The target is a putative pre-16S rRNA nuclease from Planctomycetota.

Target sequence: MRYLAIDLGGKRTGLAVGDDESGIVSPLTVVEAKRDALRIEAIVKQIAREGAEALVVGWPVNMDGRAGPAAKAAEAFADQLGRATNLPVHLHDERQSSAEADQQMAQSGLTHGQKKARRDALAAATILRGFFESRAAGDGK

Starting minibinder sequence: SFFYYRHKIMSAAEVQAMIDAFRAQGLDEFADIVQRDYDEYADDDGNIMVNMILDADPSYEEAVIAWIESQ

Co-folded model of the target and the binder:
Amino acid sequence: MRYLAIDLGGKRTGLAVGDDESGIVSPLTVVEAKRDALRIEAIVKQIAREGAEALVVGWPVNMDGRAGPAAKAAEAFADQLGRATNLPVHLHDERQSSAEADQQMAQSGLTHGQKKARRDALAAATILRGFFESRAAGDGK
Amino acid sequence: SFFYYRHKIMSAAEVQAMIDAFRAQGLDEFADIVQRDYDEYADDDGNIMVNMILDADPSYEEAVIAWIESQ
């Protein structure tokens, strides 16, 4: 099954794609939008382009398990996204992601903004990779 | 790693303390990056999400994370 992962971050939203059968995850792009409705429209276009069949939204709960403002925003956004797309939407507990640094980002010719966009898409890939790993680790979750 | 800190909110005072710490260490290039991104991305209350001051440069990221962890 092909998944689109979302890192909901303020004005910028990172996207990644992956397939749970192969386990391959790739950073995709960043969408910038002033409002959730415009953000959802942009994500819907990426869903269609990539052929995504399910969605994963990062859930940045605090380390003690409580939902702070970012986690509550992710919950609300996931609900809106599910209603707009009629696709399965998973909230992924980000404490269950193994954070890996991508050291290939310092390329000449990239602007400051392009480096930030690539970092945001890599964060979405980290979310999706953690989601696949948590399912493989003996899930029913 | 920056992943766990990317959504942390920093106040104007915390950002200034980070800038001051970098300048005291002779890391003026890093202080300049933080100041530029703060000026561009801070909200109306003077707060900024750490993700908005991060950069793909590993040395810069390590310095930012080290400062956050030292608080």

None of these binders has been made or tested; their structures and binding outcomes are all predictions.

## Design 1: Ser1 and Met49

How does the starting binder respond to p.Ser1Leu and p.Met49His?

The variant scores below the start, which remains the working design. Both binder residues lie in loops, Ser1 grazing target Ala99 and Met49 grazing target Gly10. The variant cannot be placed reliably on the target, and such faint original contacts do not explain the drop.

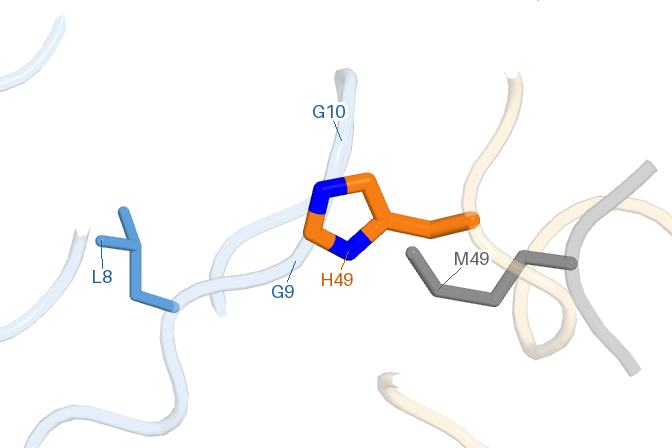
The p.Met49His site, with the old side chain in gray, the new in orange, and target Leu8, Gly9 and Gly10 in blue. The close-ups each come from a single predicted structure, whose polar contacts are dashed; some don't hold up in repeat predictions, and the text doesn't count them.

## Design 2: Tyr4, Tyr41 and Asp55

What follows from p.Tyr4Ala, p.Tyr41Phe and p.Asp55Leu?

This combination scores below the working design. Originally, Tyr4 in binder helix 1 hydrogen-bonds to the backbone of target Ser97, Tyr41 in helix 3 rests against target Lys116, and loop residue Asp55 brushes target His112, Lys115 and Arg119. The new arrangement is uncertain, but losing Tyr4's hydrogen bond or an acid near basic residues could contribute.

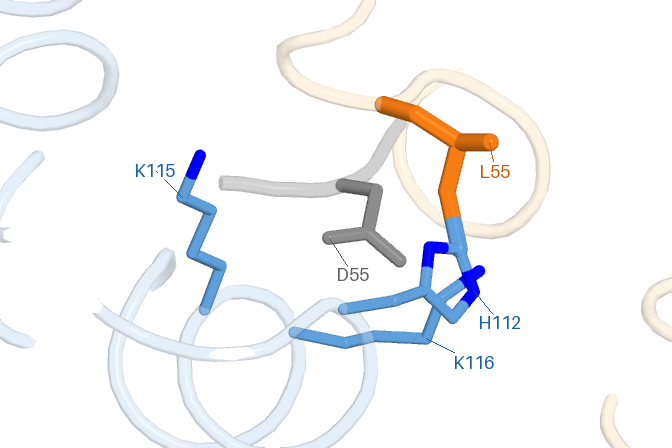
The p.Asp55Leu site beside target His112, Lys115 and Lys116.

## Design 3: Phe3 and His7

How do p.Phe3Leu and p.His7Tyr fare together?

They score below the working design. Phe3 in binder helix 1 nestles among target Glu94, Ser97, Ala99, Ala123, Thr126 and Ile127, while His7 in the following loop hydrogen-bonds to target Asp7. No dependable complex emerges. Leucine may fill the aromatic ring's space poorly, or tyrosine may be too large to replace histidine.

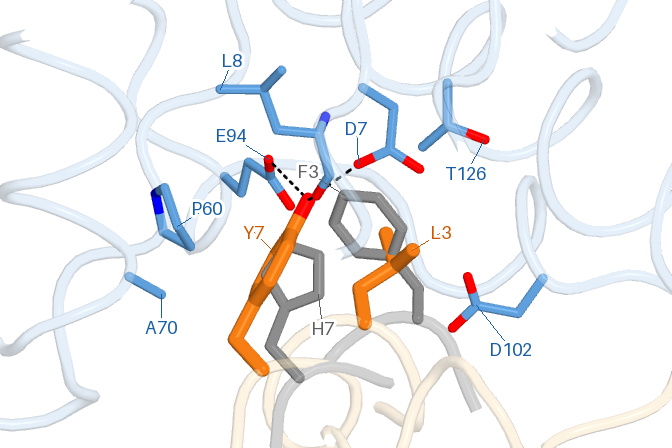
Mutations p.Phe3Leu and p.His7Tyr with target Asp7, Pro60, Glu94 and Thr126.

## Design 4: Ser1 and Arg6

What happens with p.Ser1Ile and p.Arg6His?

The pair scores below the working design. Binder Ser1 hardly reaches target Ala99, but Arg6 in helix 1 forms salt bridges with target Asp7 and Glu94. Although the new contacts are unresolved, histidine is shorter and mostly uncharged, so it probably suits these acids less well.

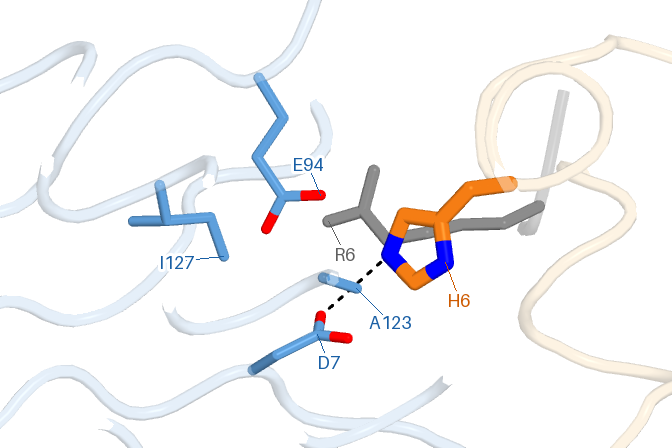
The p.Arg6His site among target Asp7, Glu94, Ala123 and Ile127.

## Design 5: Tyr4, Ala56 and Pro58

Where do p.Tyr4Phe, p.Ala56Ile and p.Pro58Ala leave the binder?

It scores level with the working design, which is retained. Phe4 trades the hydrogen bond to target Ser97 for packing against target Ala99. Loop residue Ile56 leans on target Gln107, Lys115, Arg118 and Arg119, where alanine made only glancing contacts. In helix 4, Ala58 loses proline's light touch on target Gln103. Gains and losses may cancel.

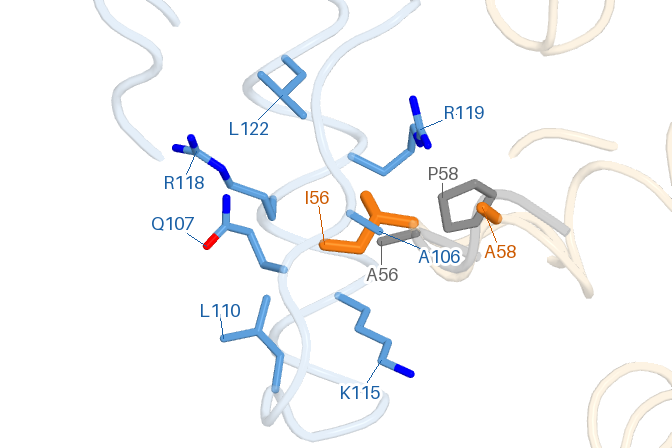
Mutations p.Ala56Ile and p.Pro58Ala with target Gln107, Lys115, Arg118 and Arg119.

## Design 6: Met52 and Ala56

What is the effect of p.Met52Asp and p.Ala56Ser?

The result ties with the working design, and neither mutation is kept. Binder loop position 52 exchanges packing against target Arg12 for a salt bridge, retaining its backbone hydrogen bond to target Lys116. Ser56 only skims the target. Elsewhere, binder Met49 gains packing against target Gly9 and binder Asp37 loses packing against target His112. A new salt bridge need not bring a net gain.

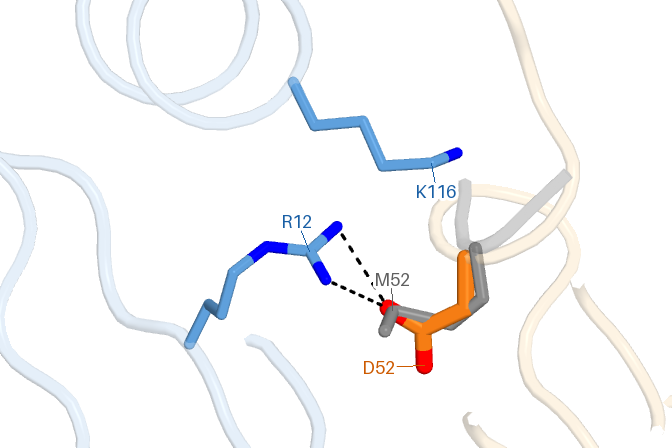
The p.Met52Asp site with target Arg12 and Lys116.

## Design 7: Tyr4, Arg6 and Ile53

How does a binder carrying p.Tyr4Leu, p.Arg6Lys and p.Ile53Lys compare?

It scores below the working design, with no trustworthy placement. Leucine cannot supply Tyr4's hydrogen bond to target Ser97. Lysine keeps Arg6's charge but may bridge target Asp7 and Glu94 less well than arginine's broad tip. Loop position 53, previously just touching target Lys116, acquires a potentially repulsive charge.

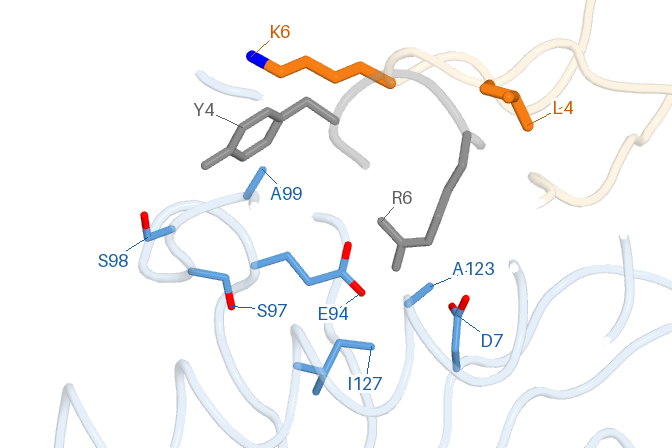
Mutations p.Arg6Lys and p.Tyr4Leu, overlaid on the working design's pose, with target Asp7, Glu94 and Ser97.

## Design 8: Phe3, Met52 and Tyr60

What comes of p.Phe3Trp, p.Met52Glu and p.Tyr60Phe?

This variant scores above the working design and replaces it. Trp3 keeps most of phenylalanine's packing, reaches target Ser98, Ala101 and Met105, and hydrogen-bonds to the backbone of target Glu94; its own backbone bonds to target Asp102. Glu52 trades packing against target Arg12 for hydrogen bonds to the target backbone at Gly10, Lys11 and Arg12, whose amides suit a carboxylate. Position 60 in helix 4 has no lasting contact before or after.

Binder Tyr4 also gives up its bond to target Ser97 and meets target Met63, while binder Glu40 and Tyr41 engage target Lys11. No single mutation can take the credit.

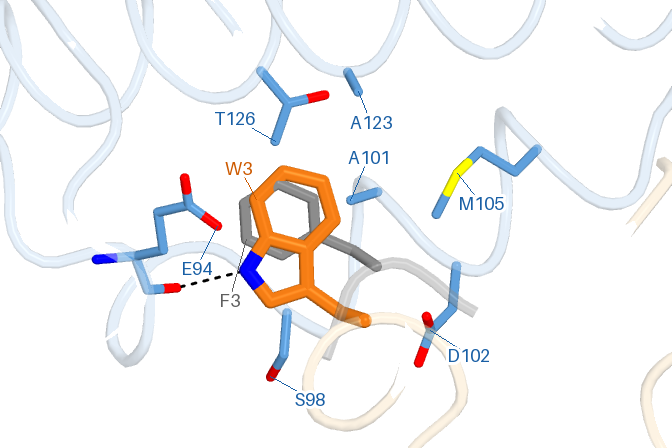
The p.Phe3Trp site among target Glu94, Ala101, Asp102, Met105 and Thr126.

## Design 9: Trp3 and Asn51

What does the reversion p.Trp3Phe do alongside p.Asn51Ser?

The pair scores about even with the working design, so Trp3 and Asn51 stay. Phe3 resumes its earlier packing without tryptophan's hydrogen bonds. Loop residue Ser51 loses asparagine's bonds to target Arg12 and Asp120. These losses do not explain a tie, which suggests that either aromatic ring can serve at binder position 3.

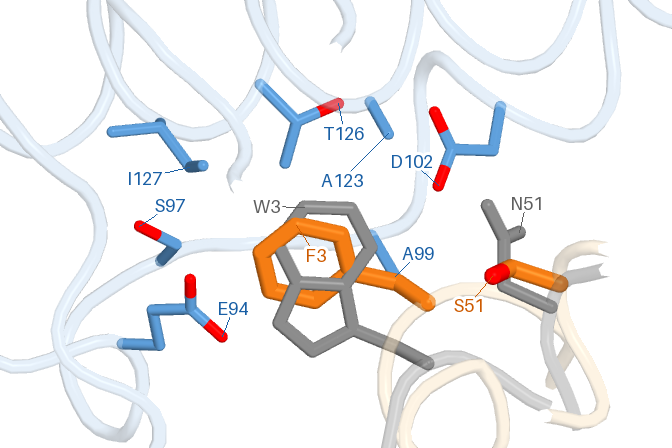
Mutations p.Trp3Phe and p.Asn51Ser with target Glu94, Ala123, Thr126 and Ile127.

## Design 10: Tyr4, His7, Leu54 and Ala56

How do p.Tyr4Ala, p.His7Gln, p.Leu54Val and p.Ala56Lys perform?

Together they score far below the working design. Beforehand, binder Tyr4 contacts target Met63 and Ser98, and His7 bonds to target Asp7 and Leu8 while lying against target Pro60 and Ala70. In the binder loop, Leu54's backbone bonds to target Lys116 and Ala56 touches target Lys115. The new geometry is unclear; lost ring packing and lysine facing lysine are plausible costs.

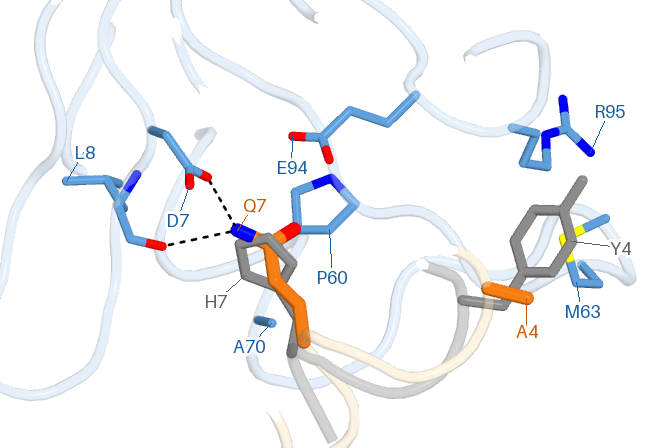
Mutations p.His7Gln and p.Tyr4Ala with target Asp7, Pro60, Met63 and Ala70.

## Design 11: Arg36, Leu54 and Asp55

What results from p.Arg36Ser, p.Leu54Lys and p.Asp55Arg?

The variant scores below the working design, and its position on the target is uncertain. Before mutation, Arg36 in helix 3 and Asp55 both contact target His112, while the backbones of Leu54 and Asp55 bond to target Lys116 and Arg119, respectively. Adding positive charge beside this basic target helix probably brings repulsion.

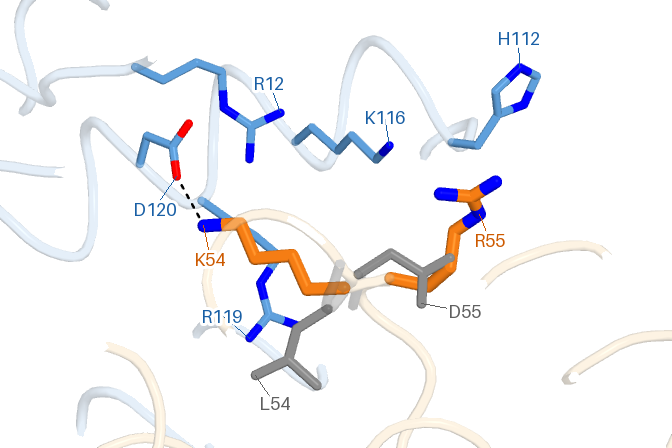
Mutations p.Asp55Arg and p.Leu54Lys near target His112, Lys116 and Arg119.

## Design 12: Arg36, Glu40 and Glu52

Where does the combination of p.Arg36Trp, p.Glu40Phe and p.Glu52Leu land?

It scores far below the working design and yields no credible complex. Leucine cannot accept the hydrogen bonds that Glu52 receives from the backbone of target Gly10, Lys11 and Arg12. Bulky rings in binder helix 3 might also disturb Arg36's former site against target His112 or the backbone bond from position 40 to target Lys11.

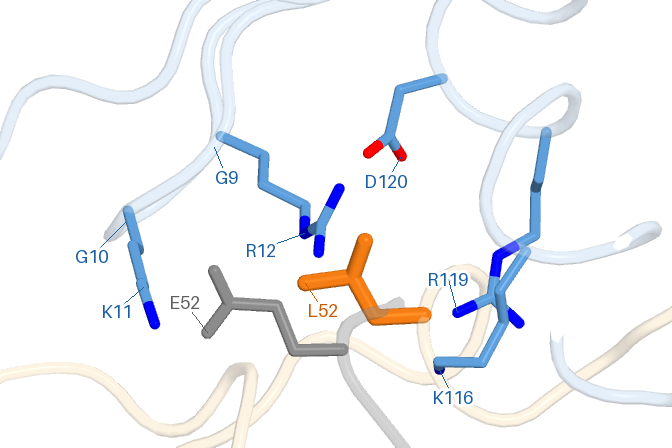
The p.Glu52Leu site with target Gly10, Lys11, Arg12 and Lys116.

## Design 13: Arg6, Asp37, Asn51 and Glu52

What do p.Arg6Ile, p.Asp37Tyr, p.Asn51Glu and p.Glu52Asp do together?

The resulting binder scores far below the working design. Its contacts cannot be assigned, but Ile6 cannot form salt bridges with target Asp7 and Glu94, nor can Tyr37 in helix 3 with target Lys116. Glu51 puts an acid where asparagine bonded to target Asp120, and Asp52 may fall short of the target backbone that glutamate reached. Any of these could contribute.

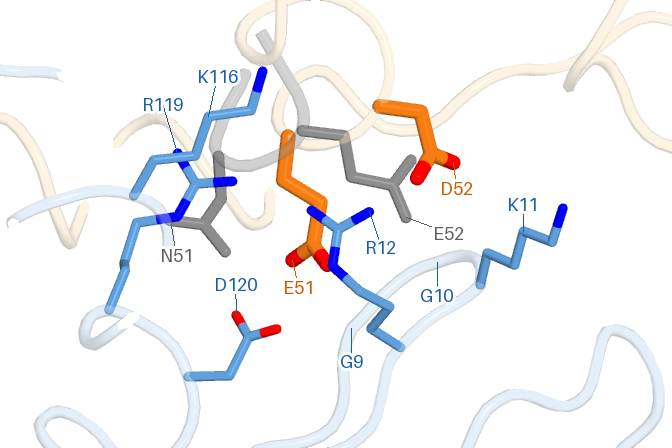
Mutations p.Asn51Glu and p.Glu52Asp with target Gly10, Arg12, Lys116 and Asp120.

## Design 14: Ile33 and Ala56

How does the binder respond to p.Ile33Phe and p.Ala56Gly?

It scores above the working design, and both mutations carry forward. In helix 3, Phe33 lies against target His112, which isoleucine scarcely reached. Gly56 gives up packing against target Lys115 and grazes target Gln104, Met105 and Arg119. Ring contact or a more flexible loop may help.

Elsewhere, binder Asp37 gains packing against target Lys116, and binder Tyr41 bonds to target Glu32, although binder Glu40 now approaches that same acid. Binder His7 loses its bonds to target Asp7 and Leu8, and binder Asn51 its bond to target Asp120.

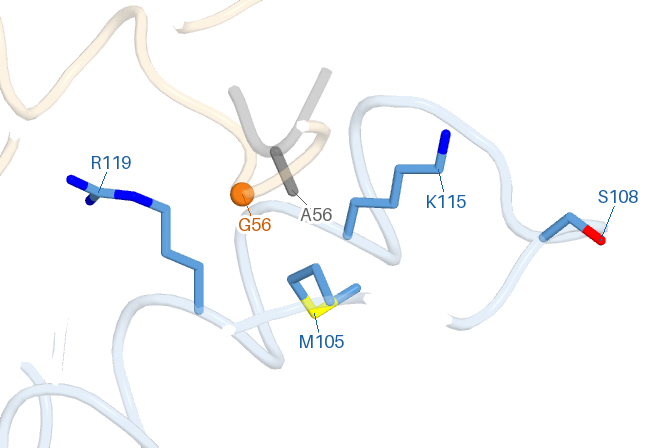
The p.Ala56Gly site with target Met105, Ser108, Lys115 and Arg119.

## Design 15: Asp37, Tyr41 and Met49

What is the outcome of p.Asp37Pro, p.Tyr41Glu and p.Met49Leu?

This set scores far below the working design, without a reliable fit. Proline removes Asp37's hydrogen bond to target His112 and salt bridge to target Lys116, and may distort helix 3. Glu41 replaces a ring resting on target Lys11 and Arg12 with a charge that could repel target Glu32. Whether Leu49 preserves methionine's contact with target Gly9 is unknown.

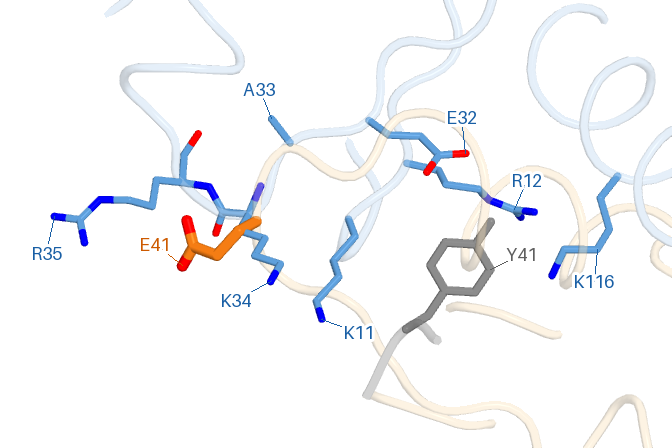
Mutation p.Tyr41Glu, overlaid on the working design's pose, with target Lys11, Arg12 and Glu32.

## Design 16: Arg6 and Asn51

How does pairing p.Arg6Leu with p.Asn51Ile turn out?

The pair scores far below the working design, leaving the complex poorly defined. Leucine cannot replace Arg6's salt bridges to target Asp7 and Glu94. Isoleucine lacks the amide through which Asn51 now bonds to target Arg119, and its branching could hinder the backbone bond to target Arg12. Arg6's loss is a recurring suspect, though never isolated.

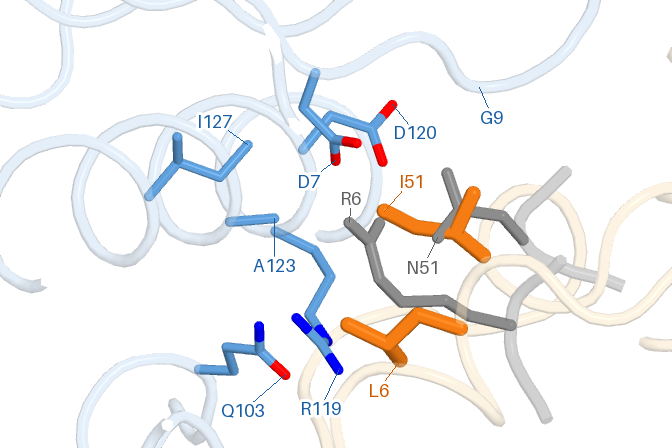
Mutations p.Asn51Ile and p.Arg6Leu with target Asp7, Arg119 and Asp120.

## Design 17: Phe2 and Glu62

What happens with p.Phe2Tyr and p.Glu62Asp?

This binder scores far above the working design and takes its place. In helix 1, Phe2 only brushed target Asp102; Tyr2 bonds to it through the backbone and settles against target Ala101 and Arg119. In helix 4, Asp62 hydrogen-bonds to target Gln104, whereas glutamate had no steady partner. Binder Pro58 also meets Gln104, while binder Asn51 and Leu54 lose contacts with target Arg119. A closer fit along this target stretch may explain the gain, through either mutation or both.

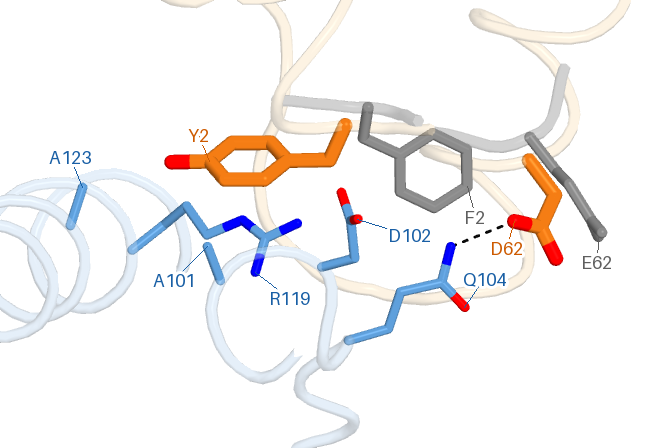
Mutations p.Phe2Tyr and p.Glu62Asp with target Ala101, Asp102, Gln104 and Arg119.

## Design 18: Lys8, Asn51, Pro58 and Ser59

What follows from p.Lys8Arg, p.Asn51Gly, p.Pro58Ser and p.Ser59Ala?

The combination scores above the working design and is kept. Gly51 preserves the backbone bond to target Arg12, and Ser58 the packing against target Gln104. Binder positions 8, in a loop, and 59, in helix 4, have no persistent target contact either way. These contacts do not explain the gain, which may be indirect: binder Tyr2 now reaches target Ala123, and binder Glu61 bonds to target Gln104.

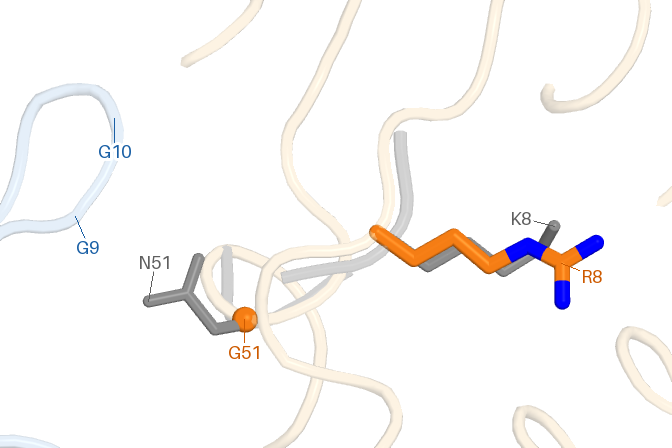
Mutations p.Asn51Gly and p.Lys8Arg with target Gly9 and Gly10.

## What the predictions favor

Design 18 is the best overall and scores far above the start, combining its own mutations with those of designs 8, 14 and 17.

Final sequence: SYWYYRHRIMSAAEVQAMIDAFRAQGLDEFADFVQRDYDEYADDDGNIMVGEILDGDSAFEDAVIAWIESQ

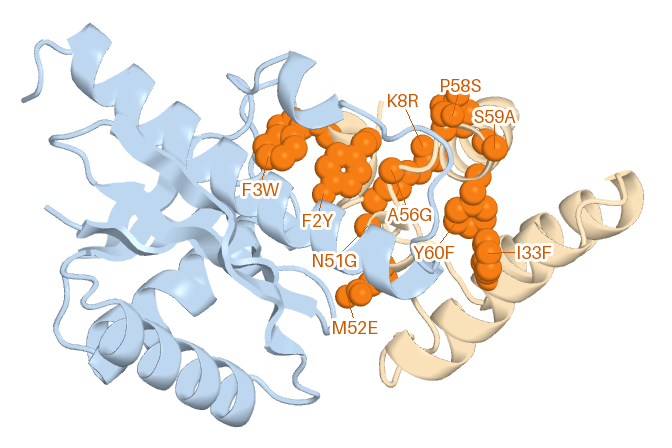
The whole final complex, with the target pale blue, the binder pale orange, and side chains that differ from the start as orange spheres.

Because every design changes several residues, individual preferences are inferences. In binder helix 1, the predictions favor tyrosine at position 2 against target Arg119, tryptophan or phenylalanine at 3 against target Ala123, Thr126 and Ile127, and arginine at 6 between target Asp7 and Glu94. They also favor keeping an aromatic ring at binder position 4 and histidine at 7.

Facing target His112, Lys115, Lys116 and Arg119, the favored binder offers rings and acids: Phe33 and Phe60 for packing, and Asp37, Asp55, Asp57 and Glu61 for polar contacts. Binder Glu52 engages the target backbone from Gly10 to Arg12, with binder Tyr41 packed alongside, and binder Glu61 and Asp62 bond to target Gln104. Glycine appears to suit binder loop positions 51 and 56.

The predictions argue against replacing binder Arg6, removing the acids at 37, 52 or 55, adding positive charge at 53 through 56, or placing proline within helix 3.